Biochemist: A glutamate sits on a loop at the edge of this site, beside a largely hydrophobic helical surface. The target is a putative oxidoreductase/dehydrogenase from Actinomycetes with a Rossmann-like domain, and the binder is a nanobody, numbered sequentially rather than by an antibody scheme.

The target sequence is: MAGADASRRPGRLGVGIVGAGRVGAVLGAALRSAGHAVVGVAAVSEASRERAENLLPGVPVLEVPDIIERAELVLLTVPDDALPTLVEGLAQLGVWQAGQLVVHTSGRYGTAVLGPARAAGAIPLAIHPAMTFTGMSLDLGRLPDSMFGITAPSAVLPIAQALVVEMGAEPVVIEE

The starting nanobody is: EVQLVESGGGLVQAGGSLRLSCVASGIDISTIALAWYRQPPGNERDWVATIYRSKTPYADSVKGRFTVSRDNAKNTLYLQMNSLEPEDTATYYCWDFNRGIWGQGTLVTVSS

This is the structural model for those sequences.
């Protein structure tokens, strides 16, 4: 019975969602609709837990370091002010992995903010959605009309472009 | 609402000891990753130590002198600082990885 492994399609990833705010929950749902496995979500407020339950049903709520250890793709959708400290702190815990894709959605930063993860061998990507998120399922219907900016090392730009297409949006490469 | 409140700072002579506390409210510290940072006067915040489960990494500059611990019954994170040096002078902050929140800080001044 060789067909039992259909769930292991080439290019499909275990996704960790760090931050179940309006952006993270919607993009996590979009990636799951594209066939990725969402393996964990960080949701600390009652509002974010409710949003995760609605948009990412069945996904376990985990502590951030545990999400990093489980995921092949990490989506960091935390507030801009928290991003540099979190990336560094996770590096100090030793949880970043070589070959791991690490994506942030901050409009304030390029990929340099992910330096501590890159130093551990992770692959840094910045994706900037050019849309307003409500954090509700109707956002998923707006993705086809949206452009997402991408900054990444040149060797991995095709991966970032593919991720944005799988999210349902149109990728636009921008320089840092 | 979740809050982190540091205390235990003060003026101490070089070679002395202090224990800092970070009392959490609105959150159970036994299940989360917490860190100590410090900001020397006129400088950026530097990482000091982290505690999560069995992991307790330290910055090289404090290893062997500082110990991080927690008391789950008191919902309190501690930083025991021994063999203090003037370079340890800073405002010390605790920080929660999941929420990205800081306490207000406690000042430690080490005189020579």
């Amino acid at each position: 019975m060789a067909g039992a492994d259909a769930s292991r399609r080439p290019g499909r990833l275990g996704v960790g969602i760090v931050g179940a705010g309006r952006v993270g929950a919607v993009l996590g749902a979009a990636l799951r609709s594209a066939g990725h496995a969402v393996v964990g979500v960080a949701a600390v407020s009652e509002a974010s837990r409710e949003r995760a339950e609605n948009l990412l049903p069945g996904v376990p709520v985990l502590e951030v370091p545990d999400i990093i250890e489980r995921a092949e793709l990490v989506l960091l959708t935390v507030p801009d002010d928290a991003l540099p400290t979190l990336v560094e702190g996770l590096a100090q815990l030793g949880v970043w992995q070589a070959g791991q894709l690490v994506v942030h959605t901050s409009g304030r930063y390029g990929t340099a903010v992910l330096g501590p993860a890159r130093a551990a061998g992770a692959i840094p990507l910045a994706i900037h959605p050019a849309m307003t998120f409500t954090g509700m399922s109707l956002d998923l219907g707006r993705l086809p009309d949206s452009m997402f900016g991408i900054t990444a090392p040149s060797a991995v730009l095709p991966i970032a472009q593919a991720l944005v297409v799988e999210m349902g949006a149109e990728p636009v490469v921008i320089e840092e | 609402e979740v809050q982190l409140v540091e205390s235990g700072g003060g003026l101490v002579q070089a070679g002395g000891s202090l224990r800092l506390s970070c009392v959490a409210s609105g959150i159970d510290i036994s299940t989360i990753a917490l860190a100590w940072y410090r900001q020397p006067p006129g400088n950026e915040r530097d990482w000091v130590a982290t505690i999560y489960r069995s992991k307790t990494p330290y910055a090289d500059s404090v290893k062997g002198r500082f110990t991080v611990s927690r008391d789950n019954a008191k919902n309190t994170l501690y930083l025991q600082m021994n063999s203090l040096e003037p370079e340890d002078t800073a405002t010390y902050y605790c920080w929660d990885f999941n929420r990205g929140i800081w306490g207000q800080g406690t000042l430690v001044t080490v005189s020579s």

How do they meet?

Structural biologist: Every structure and outcome here is predicted, and none comes from measurement. That glutamate is the target's E63. The nanobody's CDR3 lies against it and nearby V44 and V64, and extends across the helix carrying T85, L86, L90 and L93. CDR2 meets the target's P65, D66, E69 and L93, while framework residues touch T85 and Q92. Each mutant is compared with the parent, the best design so far.

Biochemist: Take G100S, in the binder's CDR3, where the glycine only grazes the target's A82.

Structural biologist: Computed binding goes up, and this mutant becomes the parent. Serine makes the same faint contact, so the contacts don't explain the gain.

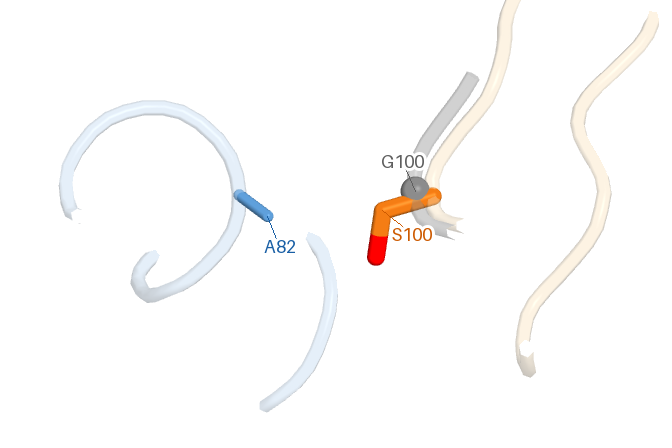
G100S beside A82, with the old side chain gray, the new one orange and target residues blue. Throughout, dashed lines are the polar contacts of just the one model drawn; some don't hold up in repeat predictions, and the text doesn't count them.

Biochemist: What about R99Y next door? The arginine rests against the target's V44.

Structural biologist: It ranks lower, so arginine stays. Tyrosine still reaches V44, but the binder's I32 loses E63 and its N98 stops packing against V64. The ring may unsettle its neighbours, and it removes a positive charge from an acidic neighbourhood.

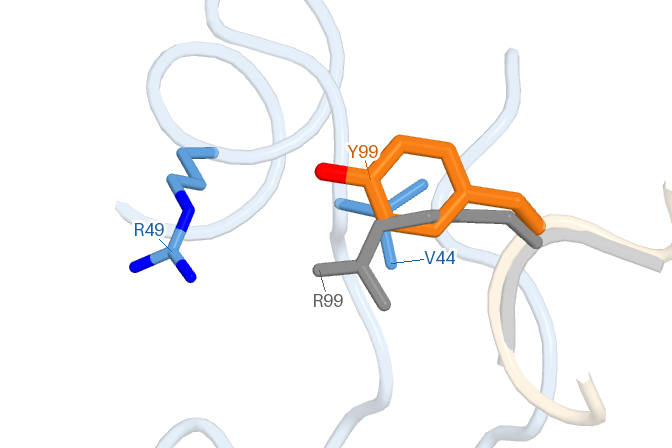
R99Y with the target's V44 and R49.

Biochemist: Now N98S with S100Y. N98 touches the target's V44, E63 and V64 and hydrogen-bonds to the V64 backbone, while S100 brushes A82.

Structural biologist: The modelled interface improves, and both replacements enter the parent. S98 keeps the backbone bond and hydrogen-bonds to E63, Y100 settles against the target's V78, P79 and A82, and the binder's R99 gains a salt bridge to E63. Added hydrophobic burial and a better polar fit are both plausible, but their contributions can't be separated.

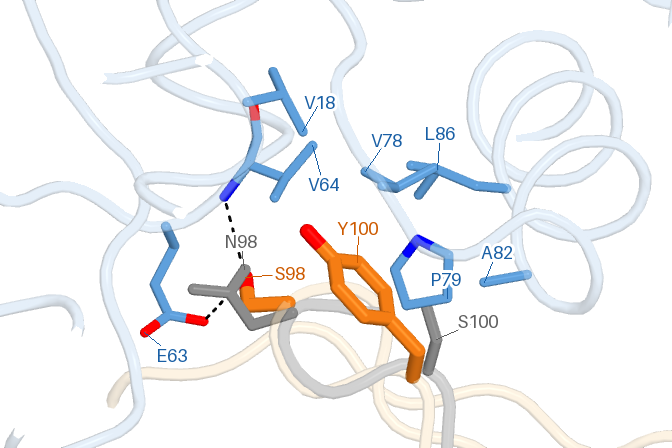
N98S and S100Y among the target's E63, V64, V78, P79 and A82.

Biochemist: In CDR2, Y52 lies against the target's P65, D66 and L93 and hydrogen-bonds to D66. What does Y52N do?

Structural biologist: Predicted binding is reduced, and the parent stands. Asparagine retains only L93, and the binder's A33 also loses P65. The shorter side chain probably cannot both cover the proline and reach the aspartate.

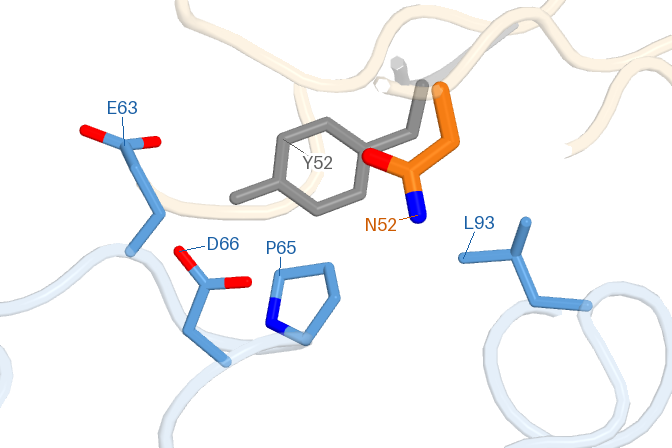
Y52N with the target's E63, P65, D66 and L93.

Biochemist: Y100F removes the hydroxyl from the ring lying on the target's V78, P79 and A82.

Structural biologist: Predicted binding is essentially unchanged, so the parent keeps tyrosine. Phenylalanine holds those contacts and adds L86. The hydroxyl seems dispensable on this nonpolar patch.

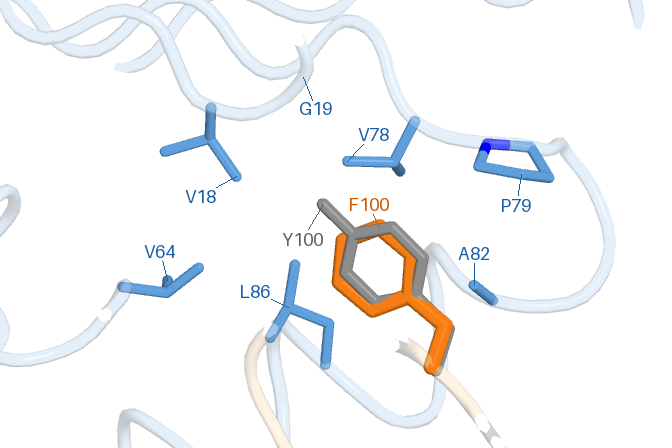
Y100F near the target's V78, P79, A82 and L86.

Biochemist: Suppose we combine Y52P and S98K, replacing the ring on the target's P65, D66 and L93 and the serine bonded to E63 and V64.

Structural biologist: That mutant ranks far lower and is dropped. Its placement on the target is too uncertain to read contacts from. Proline may distort CDR2 and lysine may crowd CDR3, but this pair alone cannot apportion the loss.

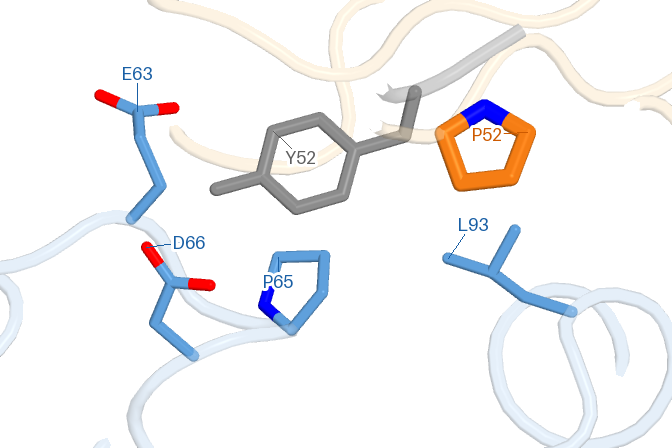
Y52P laid onto the parent's pose, with the target's E63, P65, D66 and L93.

Biochemist: And S98H, at that same serine between the target's E63 and the V64 backbone?

Structural biologist: Computed binding goes down sharply, so serine stays. Histidine touches the target's A42, V44, E63 and V64 and still hydrogen-bonds to E63. However, the backbone bond disappears, as does the salt bridge from the binder's R99. Its bulk seems to disrupt a polar arrangement that extra packing cannot replace.

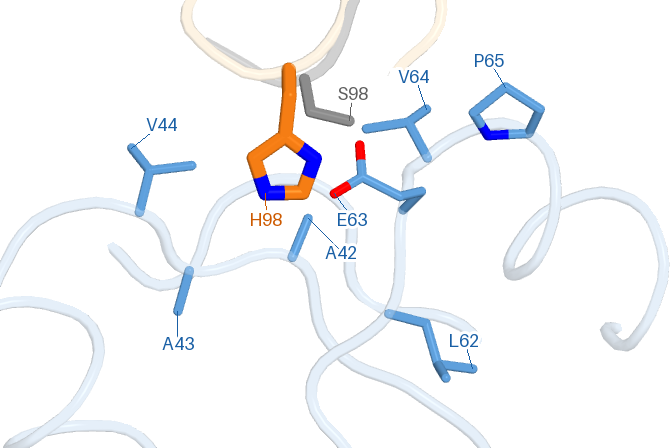
S98H with the target's A42, V44, E63 and V64.

Biochemist: Over in CDR1, T31 hardly reaches the target's E63. How does T31N fare?

Structural biologist: It ranks about level with the parent and isn't adopted. Asparagine is just as peripheral, which probably explains the indifference.

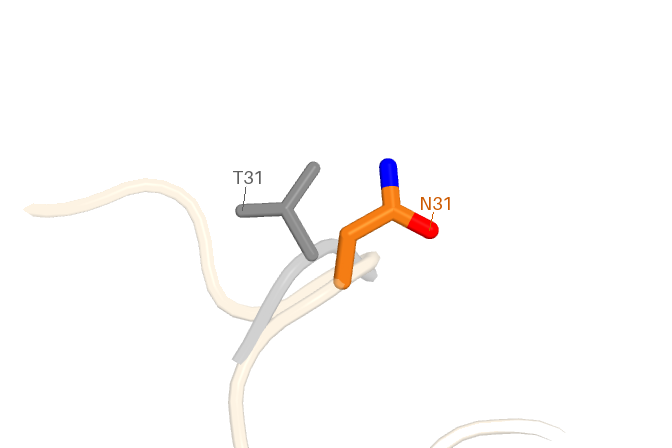
T31N, with no target residue close enough to be drawn.

Biochemist: W95P changes the CDR3 tryptophan that leans on the target's T85 and L86.

Structural biologist: The modelled interface deteriorates, and tryptophan is retained. Proline has no consistent contact with the target, and the binder's I32 and A33 lose E63 and P65. The broad indole probably covers the helix in a way proline cannot, and proline may also alter the base of the loop.

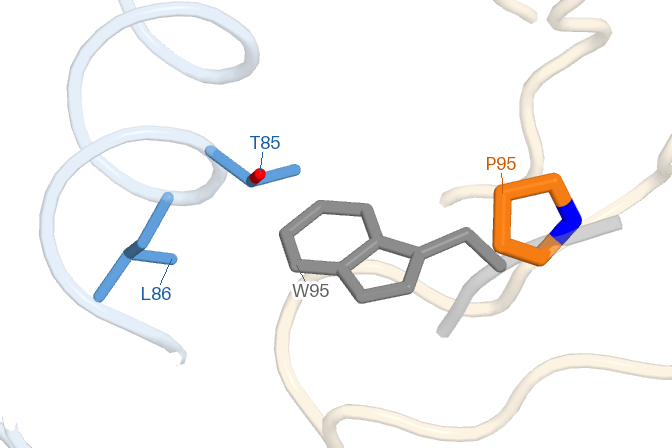
W95P beside the target's T85 and L86.

Biochemist: Consider Y52P with F97W. Y52 covers the target's P65, D66 and L93, and in this parent F97 sits on G89 and L90.

Structural biologist: This is expected to reduce affinity greatly, so neither is kept. No reliable binding pose emerges. Both pairs containing Y52P behave this way, which casts suspicion on the proline and leaves tryptophan's own effect unknown.

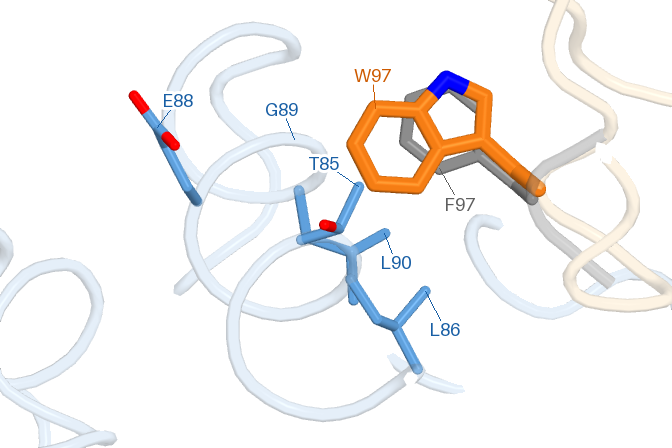
F97W laid onto the parent's pose, near the target's L86, G89 and L90.

Biochemist: With Y100I, a branched aliphatic group replaces the ring on the target's V78, P79 and A82.

Structural biologist: Computed binding holds about steady, and the parent remains. Isoleucine gives up those contacts and touches L86 instead. Apparently different hydrophobic shapes can serve here, and an aromatic ring isn't required.

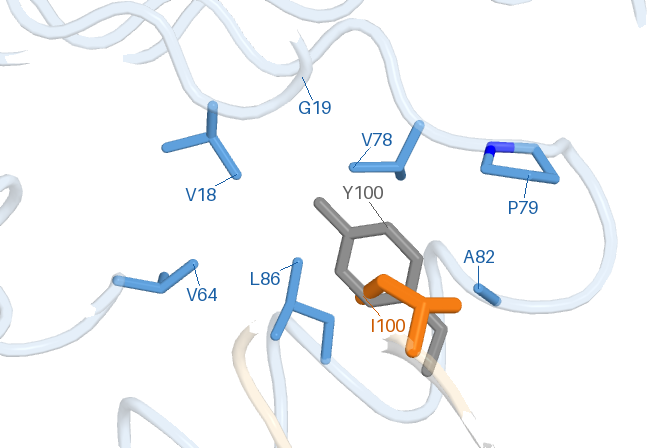
Y100I with the target's V78, P79, A82 and L86.

Biochemist: What of S98K by itself, in place of the serine's hydrogen bonds to the target's E63 and V64?

Structural biologist: It ranks lower and is set aside. Lysine packs against the target's A42, V44, E63 and V64, bonds to the L62 backbone and forms a salt bridge with E63. But the binder's R99 loses its own bridge, the V64 bond goes, and the new charge sits near the target's R49. Lysine seems largely to trade one ion pair for another. The drop is smaller than with Y52P included, suggesting that proline added to that loss.

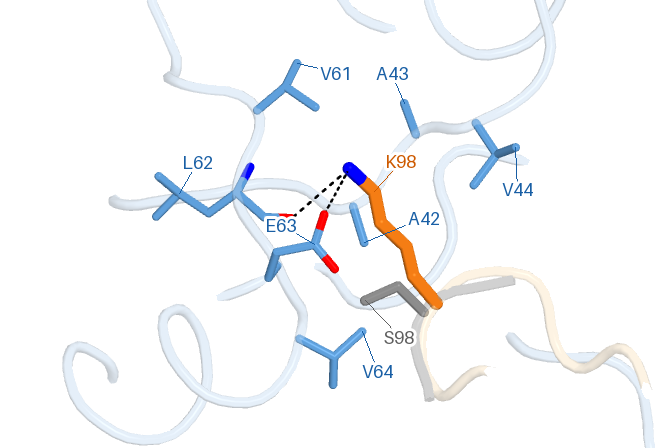
S98K with the target's A42, V44, L62, E63 and V64.

Biochemist: Back in CDR2, P57 touches the target's L93. What happens with P57F?

Structural biologist: Predicted binding is greatly reduced, so proline stays. Phenylalanine still meets L93, but the binder's K55 loses both its packing there and its salt bridge to the target's E69. The larger ring may displace the lysine, or the loop may need proline's rigidity.

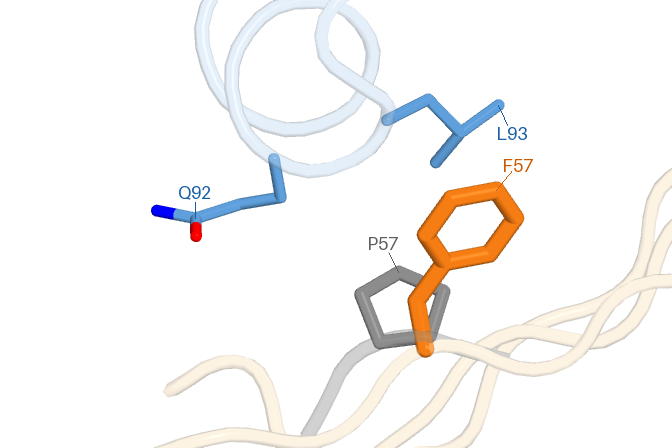
P57F beside the target's Q92 and L93.

Biochemist: Try Y52R with R99H. The tyrosine spans the target's P65, D66 and L93, and the arginine touches V44 and pairs with E63.

Structural biologist: The modelled interface deteriorates severely, and the parent is kept. The mutant has no trustworthy pose. Arginine near D66 might look attractive, but the pair removes a packing ring and a charged partner for E63 together, and either could be responsible.

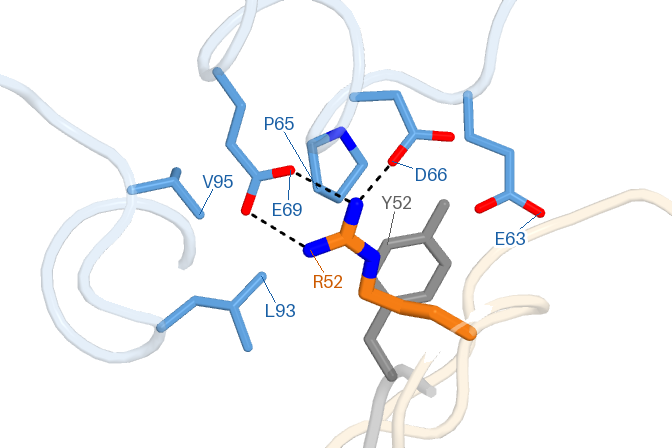
Y52R with the target's P65, D66, E69 and L93.

Biochemist: S98L puts a nonpolar side chain where serine bonds to the target's E63 and V64.

Structural biologist: Computed binding falls steeply, and serine remains. Leucine packs against the target's A42, V44 and E63, but both hydrogen bonds vanish, along with the binder's R99 salt bridge. Histidine, lysine and leucine all lose that bridge and the V64 bond, suggesting that bulk is the shared problem. Lysine's charge may partly compensate.

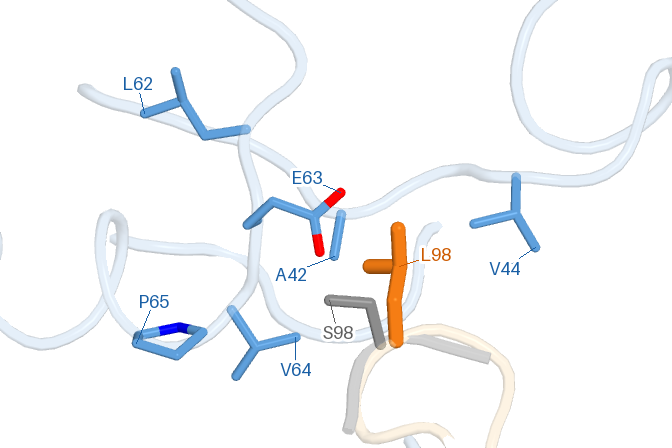
S98L with the target's A42, V44, E63 and V64.

Biochemist: Then there is S98G with R99I, replacing the serine bonded to the target's E63 and V64 and the arginine on V44 and E63.

Structural biologist: The pair is expected to reduce affinity and isn't carried forward. Glycine only skims V44 and V64, while isoleucine keeps V44 but cannot form a salt bridge. Losing the polar links is the likely cause, though neither replacement is isolated.

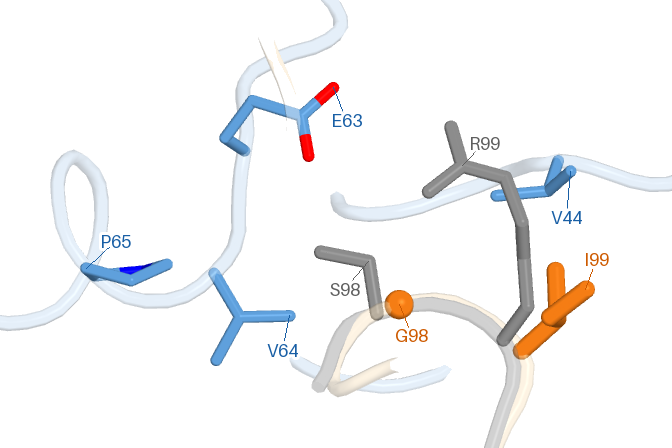
S98G and R99I with the target's V44, E63, V64 and P65.

Biochemist: How about F97L alone, where the CDR3 ring lies on the target's G89 and L90?

Structural biologist: Predicted binding is improved, making this the new parent. Leucine keeps those contacts and adds the target's V64, P65 and L86, while the binder's S98 now packs against V64. A branched, flexible side chain probably fits between the helices better than a flat ring. The binder's K55 also bonds to the L93 backbone, but that appears in lower-ranked mutants too.

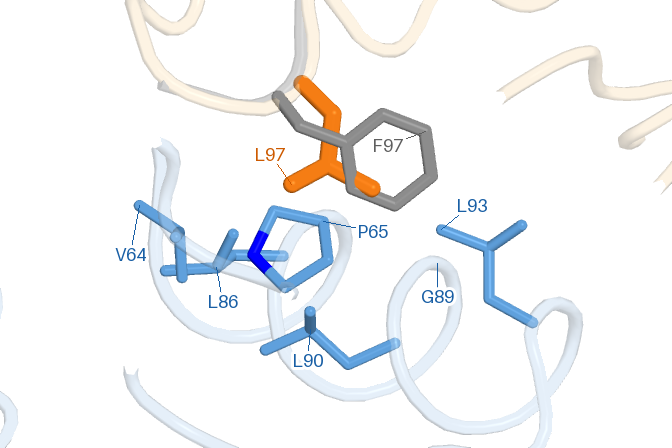
F97L among the target's V64, P65, L86, G89 and L90.

Biochemist: Take Y52A with R99H. Y52 still meets the target's P65, D66 and L93, and R99 still meets V44 and E63.

Structural biologist: This mutant ranks far below the parent and is discarded. Alanine keeps only L93, histidine keeps only V44, and the binder's K55 loses its E69 salt bridge and L93 packing. Weakening the links to E63, D66 and E69 together probably explains it, without showing which replacement costs more.

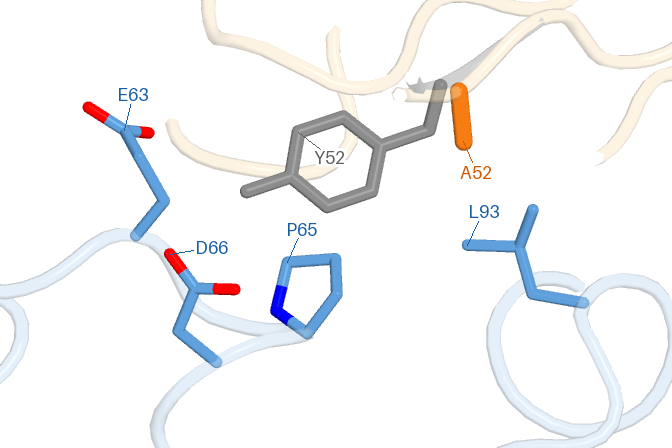
Y52A with the target's E63, P65, D66 and L93.

Biochemist: Which design comes out best overall?

Structural biologist: The one carrying F97L, N98S and G100Y, the last reached by way of serine. It ranks far higher than the start, and its interface is predicted with confidence.

Its sequence is: EVQLVESGGGLVQAGGSLRLSCVASGIDISTIALAWYRQPPGNERDWVATIYRSKTPYADSVKGRFTVSRDNAKNTLYLQMNSLEPEDTATYYCWDLSRYIWGQGTLVTVSS

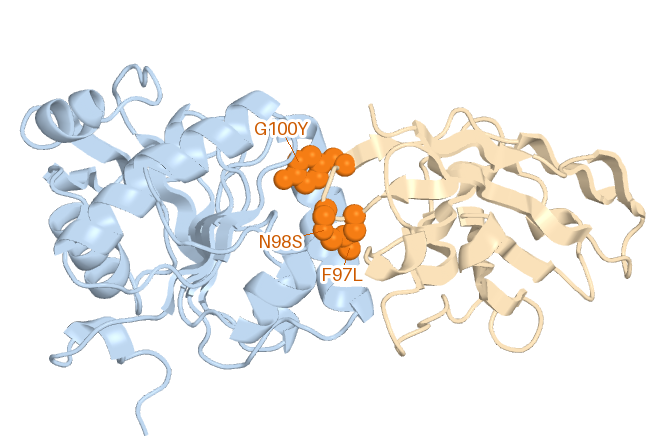
The whole final complex, with the target pale blue, the binder pale orange and side chains that differ from the start as orange spheres.

Biochemist: So what does this target want from a binder?

Structural biologist: The predictions favor hydrophobic packing bordered by well-placed polar groups. In CDR3, that means W95 over the target's T85 and L86, and leucine at 97 between V64, P65, L86 and L90. Binder position 100 accepts tyrosine, phenylalanine or isoleucine about equally. Position 98 suits a small serine that bonds to the target's E63 and V64 backbone, apparently leaving room for the binder's R99 to pair with E63.

In CDR2, they favor Y52 covering the target's P65 and bonding to D66, with P57 against L93. The binder's R53 and K55 form salt bridges to D66 and E69, though neither is tested directly.

They disfavor bulk at binder position 98, a large ring at 57, proline at 95, and giving up Y52 or R99. Extra contacts tend not to help when they cost the polar links to the target's acidic residues.